# Fitting a minibinder to a PRC-barrel domain-containing protein

The binder covers a strongly charged surface of its target, a PRC-barrel domain-containing protein. Arginine-bearing strands lie beside an acidic loop, with threonines offering small patches for packing.

Target sequence: MFEAGGIREWRGHDVVDAGGHKIGTLESVHVDTATDQPSFATVTVVLPTRRRLVFVPLSDPTVGPGCPKVPLPESRVKHAPGIDTDGELPAEDEAAVFAHYGLTYAPGTGGERRLALRQEPSGP

Starting binder sequence: PSPRERLFRGLPEASQMYFDLALKYRRMARATGSRRLKRRYRMLAVMHRNADKEAQAMVDAMQ

The minibinder's first helix lies across target strand residues E27, T44, R51 and R52 and reaches the target loop running from D84 to G87. Its second helix meets that loop's aspartates, as well as target T49 and R50. All structures and effects on binding described here are computed predictions, not measurements.

## Round 1: F19D

F19D is predicted to be highly detrimental to binding, relative to the starting design. In the binder's first helix, F19 rests against target T44, R51, R52 and T85, whereas the aspartate variant cannot be placed reliably. An acid might seem a good partner for two arginines, but this site probably needs a broad nonpolar surface against their long side chains.

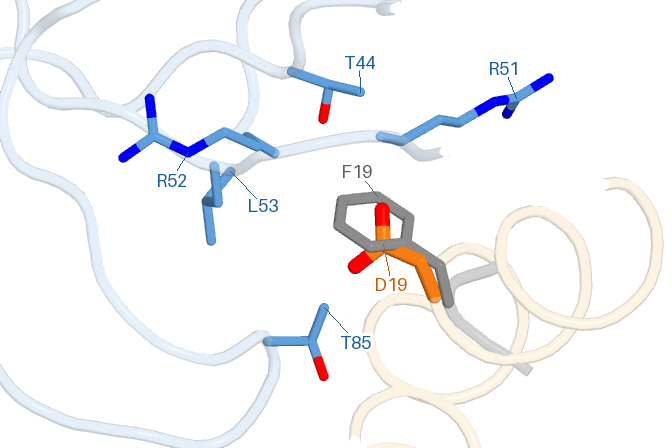
F19D laid onto the earlier design's pose, with the old side chain gray, the new one orange, and target T44, R51, R52 and T85 blue. Throughout, dashed lines are the polar contacts of just the one model drawn; the description keeps to bonds found in a majority of the models.

## Round 2: F19D and R49K

In the variant with F19D and R49K, predicted binding is far weaker than in the starting design. Binder R49, in the second helix, originally forms salt bridges with target D84 and D86. Lysine keeps that positive charge, but no dependable binding arrangement emerges. Since F19D alone is already very damaging, the lysine's own effect cannot be judged.

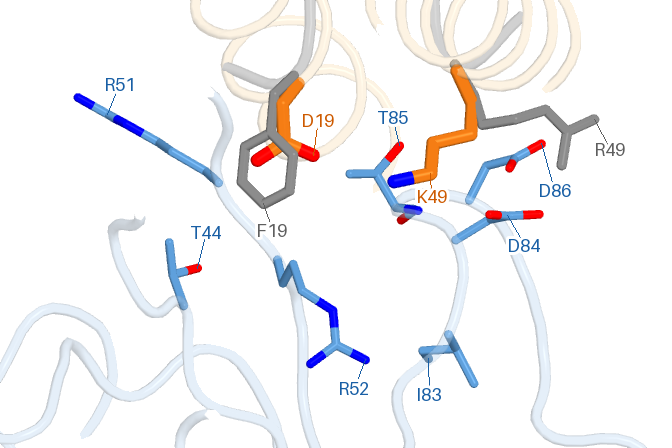
F19D and R49K overlaid on the earlier pose, with target R51, R52, D84, T85 and D86.

## Round 3: L23F and R27N

For L23F with R27N, the prediction is sharply reduced binding. In the binder's first helix, L23 touches target E27 and T85, while R27 pairs with target E27 despite the like charge of target R11 nearby. The variant's placement is uncertain. Crowding by the larger ring, loss of the salt bridge, or both could be responsible.

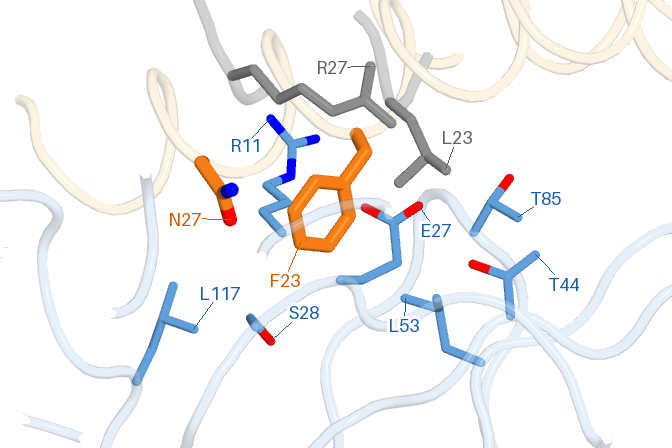
L23F and R27N near target R11, E27, T85 and L117.

## Round 4: S2T and V46R

The binder with S2T and V46R is expected to grip the target about as tightly as the starting design. Binder position 2, in a loop, makes no lasting contact with either side chain. In the second helix, V46 leans on target D86, and arginine turns this into a salt bridge. Exposed charge pairs often gain little over contact with water, which may explain the result. Neither replacement is kept.

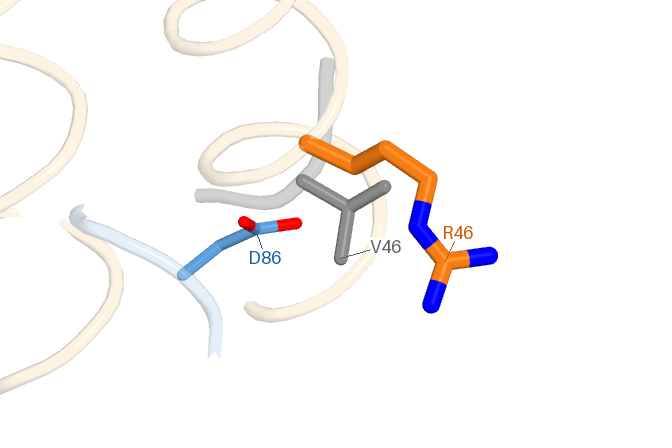
V46R beside target D86.

## Round 5: R30L

Carrying R30L, the modelled complex appears about as stable as the starting one. At this first-helix position, leucine lies against target L117 as arginine does, suggesting that a hydrocarbon chain suffices here. Elsewhere, binder A22 loses contact with target T85, and binder D60 loses its salt bridge to target R50, without evident net cost. R30 stays.

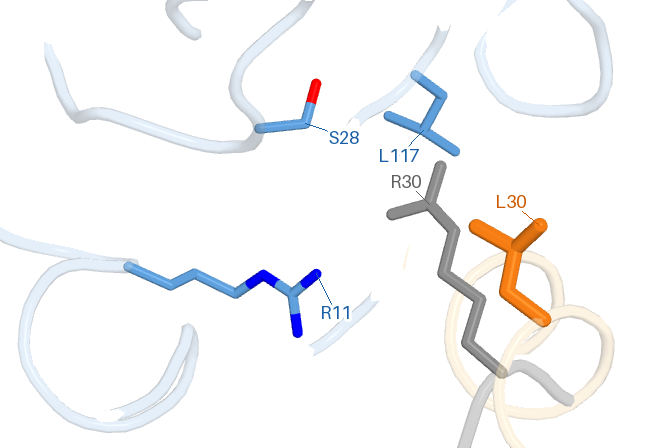
R30L with target R11, S28 and L117.

## Round 6: R49F

R49F seems, in the prediction, to hurt binding. Binder R49 both lies against target D84 and D86 and offsets their negative charges. Phenylalanine offers bulk without charge, probably a poor match for this acidic loop, and the variant has no clearly defined position on the target.

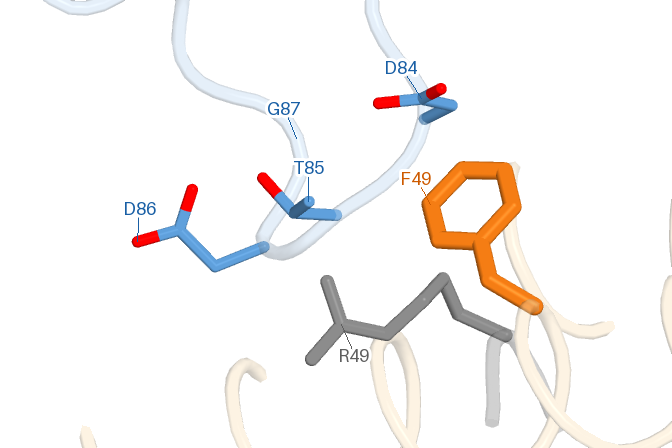
R49F beside target D84, T85, D86 and G87.

## Round 7: D20L

D20L is computed to be very harmful to binding, compared with the starting design. Binder D20, in the first helix, forms a salt bridge with target R51, an arginine that binder F19 also contacts. Leucine cannot make this pairing, which may be why the variant finds no convincing fit.

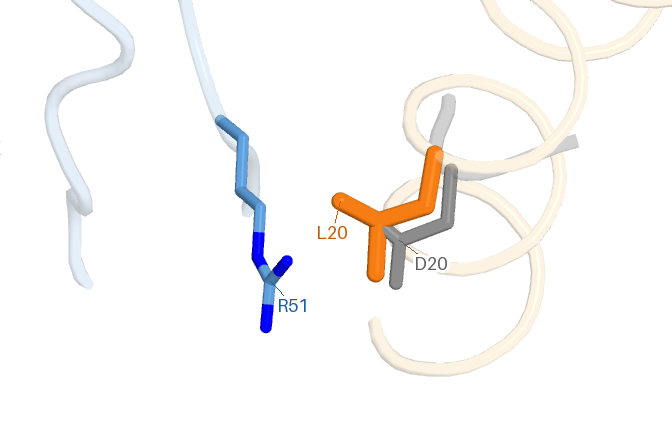
D20L overlaid on the earlier pose, next to target R51.

## Round 8: D60A

In the D60A variant, predicted binding is much weaker than in the starting design. Binder D60, near the end of the second helix, pairs with target R50; with alanine, the whole placement becomes uncertain. The lost salt bridge is a tempting explanation, but it also disappears harmlessly in round 5, so the contacts do not fully explain this result.

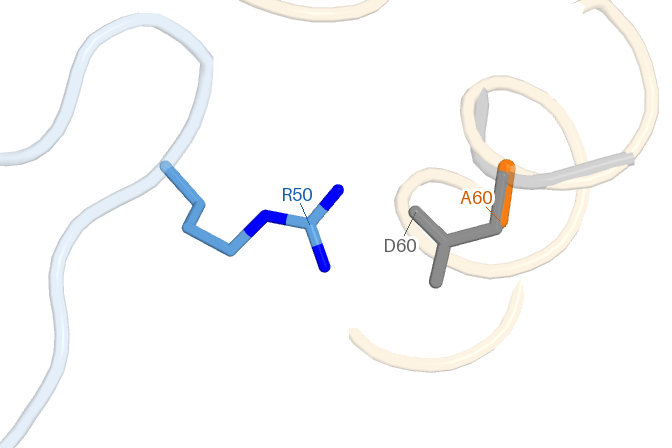
D60A overlaid on the earlier pose, next to target R50.

## Round 9: L23N

The computed call on L23N is a large reduction in binding. Binder L23 nestles between target E27 and T85, and the asparagine variant cannot be positioned with confidence. A polar amide would probably shed water here without gaining suitable hydrogen bonds, a penalty that leucine avoids.

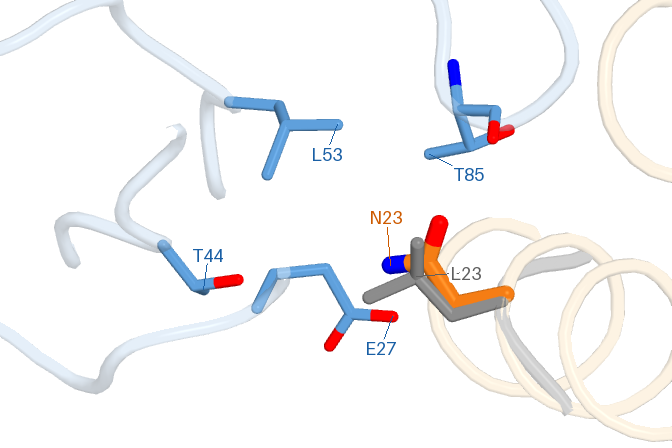
L23N overlaid on the earlier pose, among target E27, T44, L53 and T85.

## Round 10: Q16F

The Q16F form is predicted to hold the target about as tightly as the starting design. Binder Q16, in the first helix, touches target R51, and phenylalanine extends that contact to target T49 and R50. Touching more of the target does not necessarily improve a design, and the replacement is not carried forward.

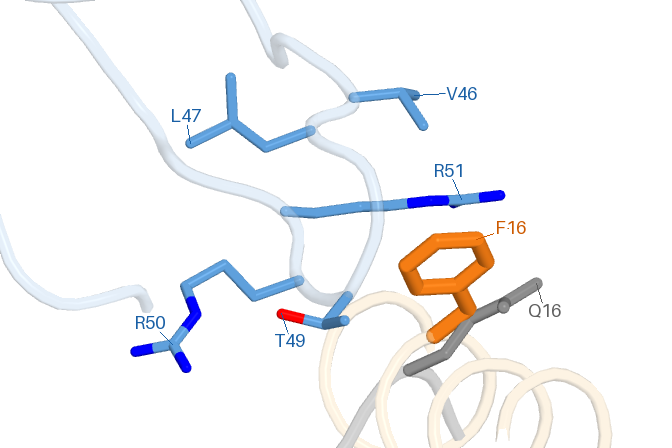
Q16F with target T49, R50 and R51.

## Round 11: R49P

With R49P, the modelled complex looks far less stable than the starting one. Proline removes the charge that pairs with target D84 and D86, and no reliable arrangement remains. It also lacks the backbone hydrogen a helix needs, so distortion of the binder's second helix may explain why the loss exceeds that of R49F.

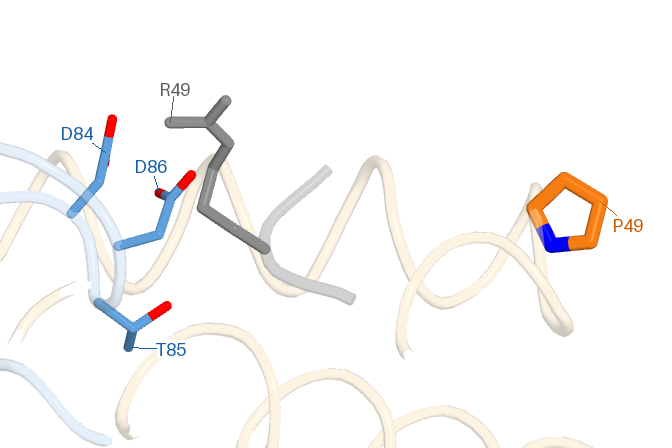
R49P overlaid on the earlier pose, beside target D84, T85 and D86.

## Round 12: K53N

K53N seems to weaken predicted binding. Binder K53, one turn beyond R49, forms a salt bridge with target D84, while the shorter, neutral asparagine makes no consistent target contact. Binder A22 and D60 also lose their contacts with target T85 and R50, respectively. Those losses are tolerated in round 5, making the missing bridge to D84 the likelier cause.

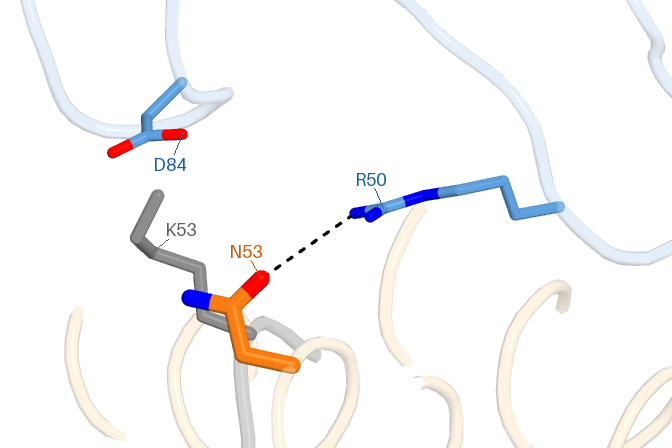
K53N with target R50 and D84.

## Round 13: R26K

R26K is expected to be neutral for binding, relative to the starting design. Binder R26, in the first helix, hydrogen-bonds to the backbone of target T85 and G87 and rests on T85 and D86. Lysine preserves all of this except the packing against T85, which plausibly explains the similar outcome. The starting design remains the best design so far.

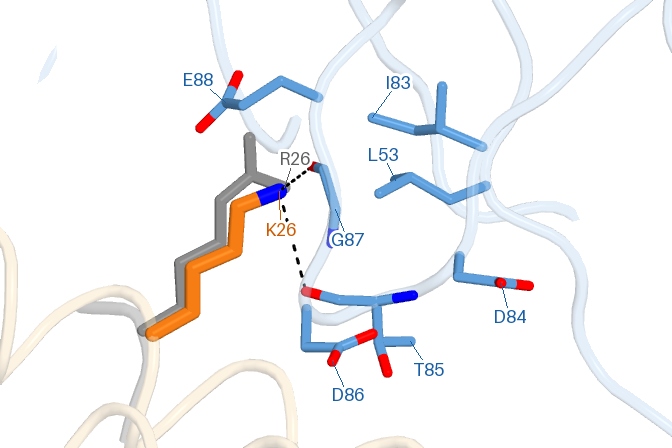
R26K beside target T85, D86 and G87.

## Round 14: R26Q

In the R26Q variant, predicted binding is stronger than in the starting design. Glutamine stays against target D86 and hydrogen-bonds to its backbone, in place of the bonds to target T85 and G87. Binder R30 gains a hydrogen bond to that backbone too, while binder R49 stops packing against D86.

Since lysine brings no gain, a shorter, uncharged side chain may fit this loop better and let the positively charged R30 approach. R26Q is carried forward in the best design so far.

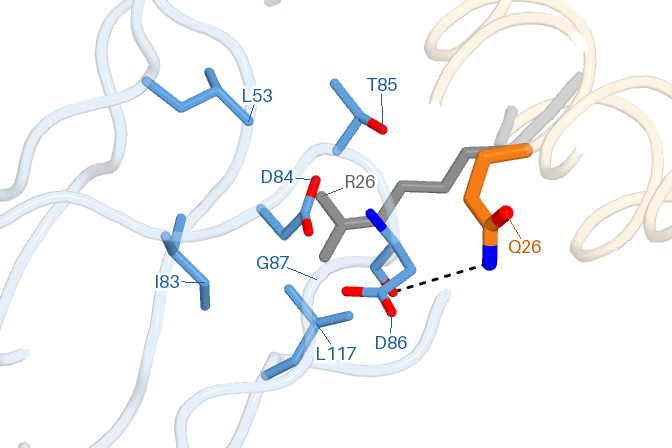
R26Q with target T85, D86, G87 and L117.

## Round 15: F19V and R49V

For F19V with R49V, the prediction is much poorer binding than in the best design so far. Valine is probably too small to cover target T44, R51, R52 and T85 as binder F19 does, and it cannot reproduce the salt bridge from binder R49 to target D84. The variant has no trustworthy placement, and the two effects cannot be separated.

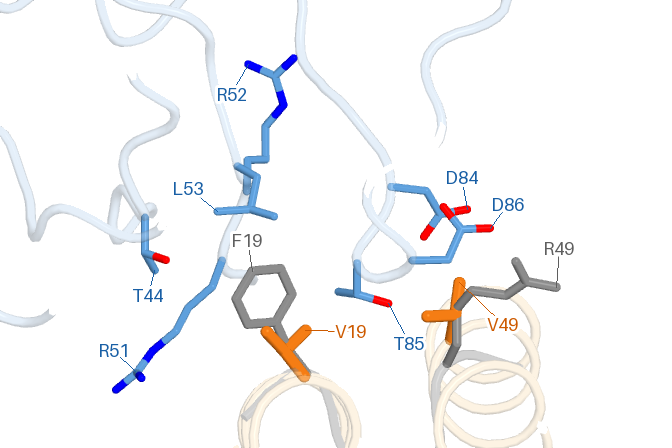
F19V and R49V overlaid on the earlier pose, with target T44, R51, R52, D84 and T85.

## Round 16: D20E

The D20E form is predicted to grip the target far less tightly than the best design so far. Binder D20 lies against target R51 and forms a salt bridge with it. Glutamate keeps the charge and adds just one methylene group, yet the fit becomes uncertain. Together with D20L, this suggests that both charge and reach matter here.

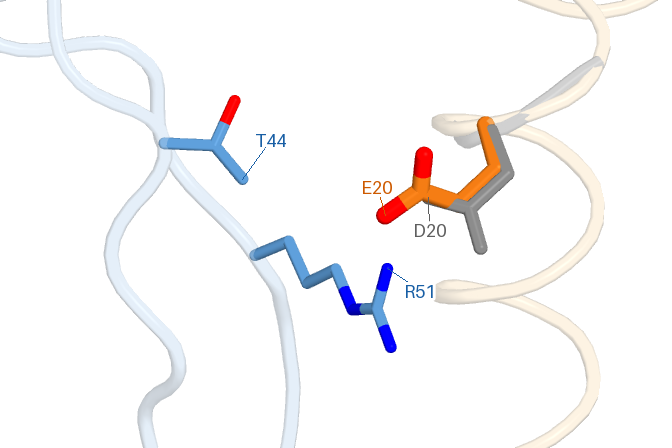
D20E overlaid on the earlier pose, near target T44 and R51.

## Round 17: P12I and E13K

Carrying P12I and E13K, the modelled complex appears more stable than that of the best design so far. Early in the binder's first helix, isoleucine rests on target T49 as proline does, and position 13 has no lasting target contact before or after. Binder Q56 trades a hydrogen bond with target R50 for one with the backbone of target T49, and binder D60 loses its bridge to R50.

Replacing proline might let the helix settle differently, but neither replacement is tested alone, so neither can take the credit. Both are kept.

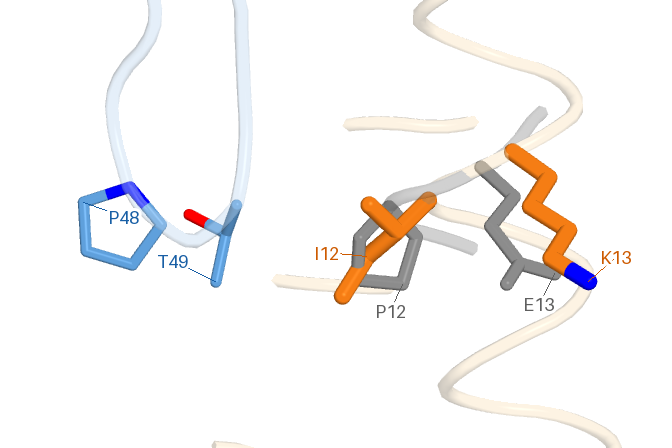
P12I and E13K near target P48 and T49.

## Round 18: Q16A

Q16A seems to improve predicted binding over the best design so far. Alanine keeps the contact with target R51, while binder Q56 stops resting against target R50, so the contacts do not explain the gain. Alanine's strong preference for helices may contribute, and the neutral Q16F result agrees that extra bulk offers little here. Q16A is kept.

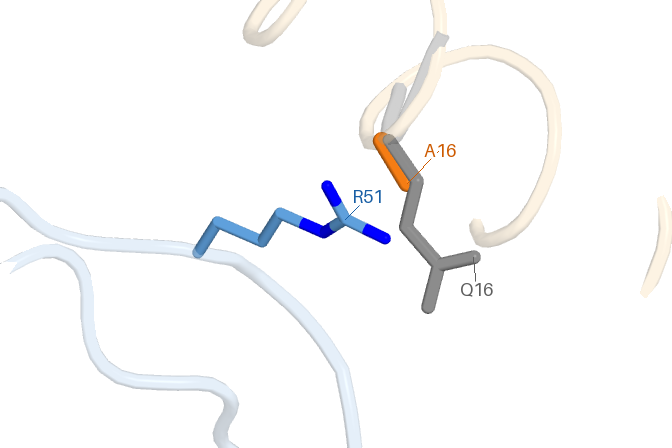
Q16A beside target R51.

## The final design

The best design overall carries P12I, E13K, Q16A and R26Q. It is predicted to bind far better than the starting design, with a confidently modelled interface.

Final binder sequence: PSPRERLFRGLIKASAMYFDLALKYQRMARATGSRRLKRRYRMLAVMHRNADKEAQAMVDAMQ

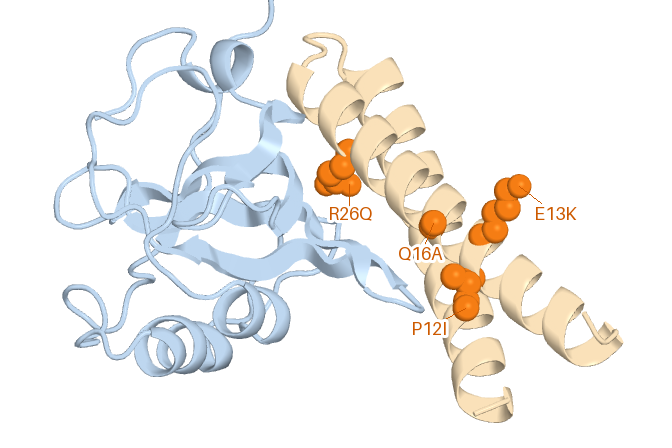
The whole final complex, with the target pale blue, the binder pale orange, and side chains that differ from the start as orange spheres.

## What this target wants from a binder

At the center, the predictions favor nonpolar packing: an aromatic binder F19 against target R51, R52 and T85, and binder L23 against target E27 and T85. Around these, they favor matched charges, with binder D20 facing target R51 and binder R49 and K53 facing the target's acidic loop. Binder R27 pairs with target E27, though its contribution is never isolated. Binder D60 is worth keeping, even though its salt bridge is absent from the final model.

Toward the edges, the predictions favor a neutral glutamine at binder position 26 to bond with the backbone of target D86, a small alanine at binder position 16, and binder I12 and K13 taken together. Extra contacts from binder F16 or R46 bring no clear benefit.

The binder changes to avoid, by these predictions, are an acid at 19, a polar amide at 23, a longer or nonpolar side chain at 20, alanine at 60, and loss of positive charge at 49 or 53, especially through proline at 49.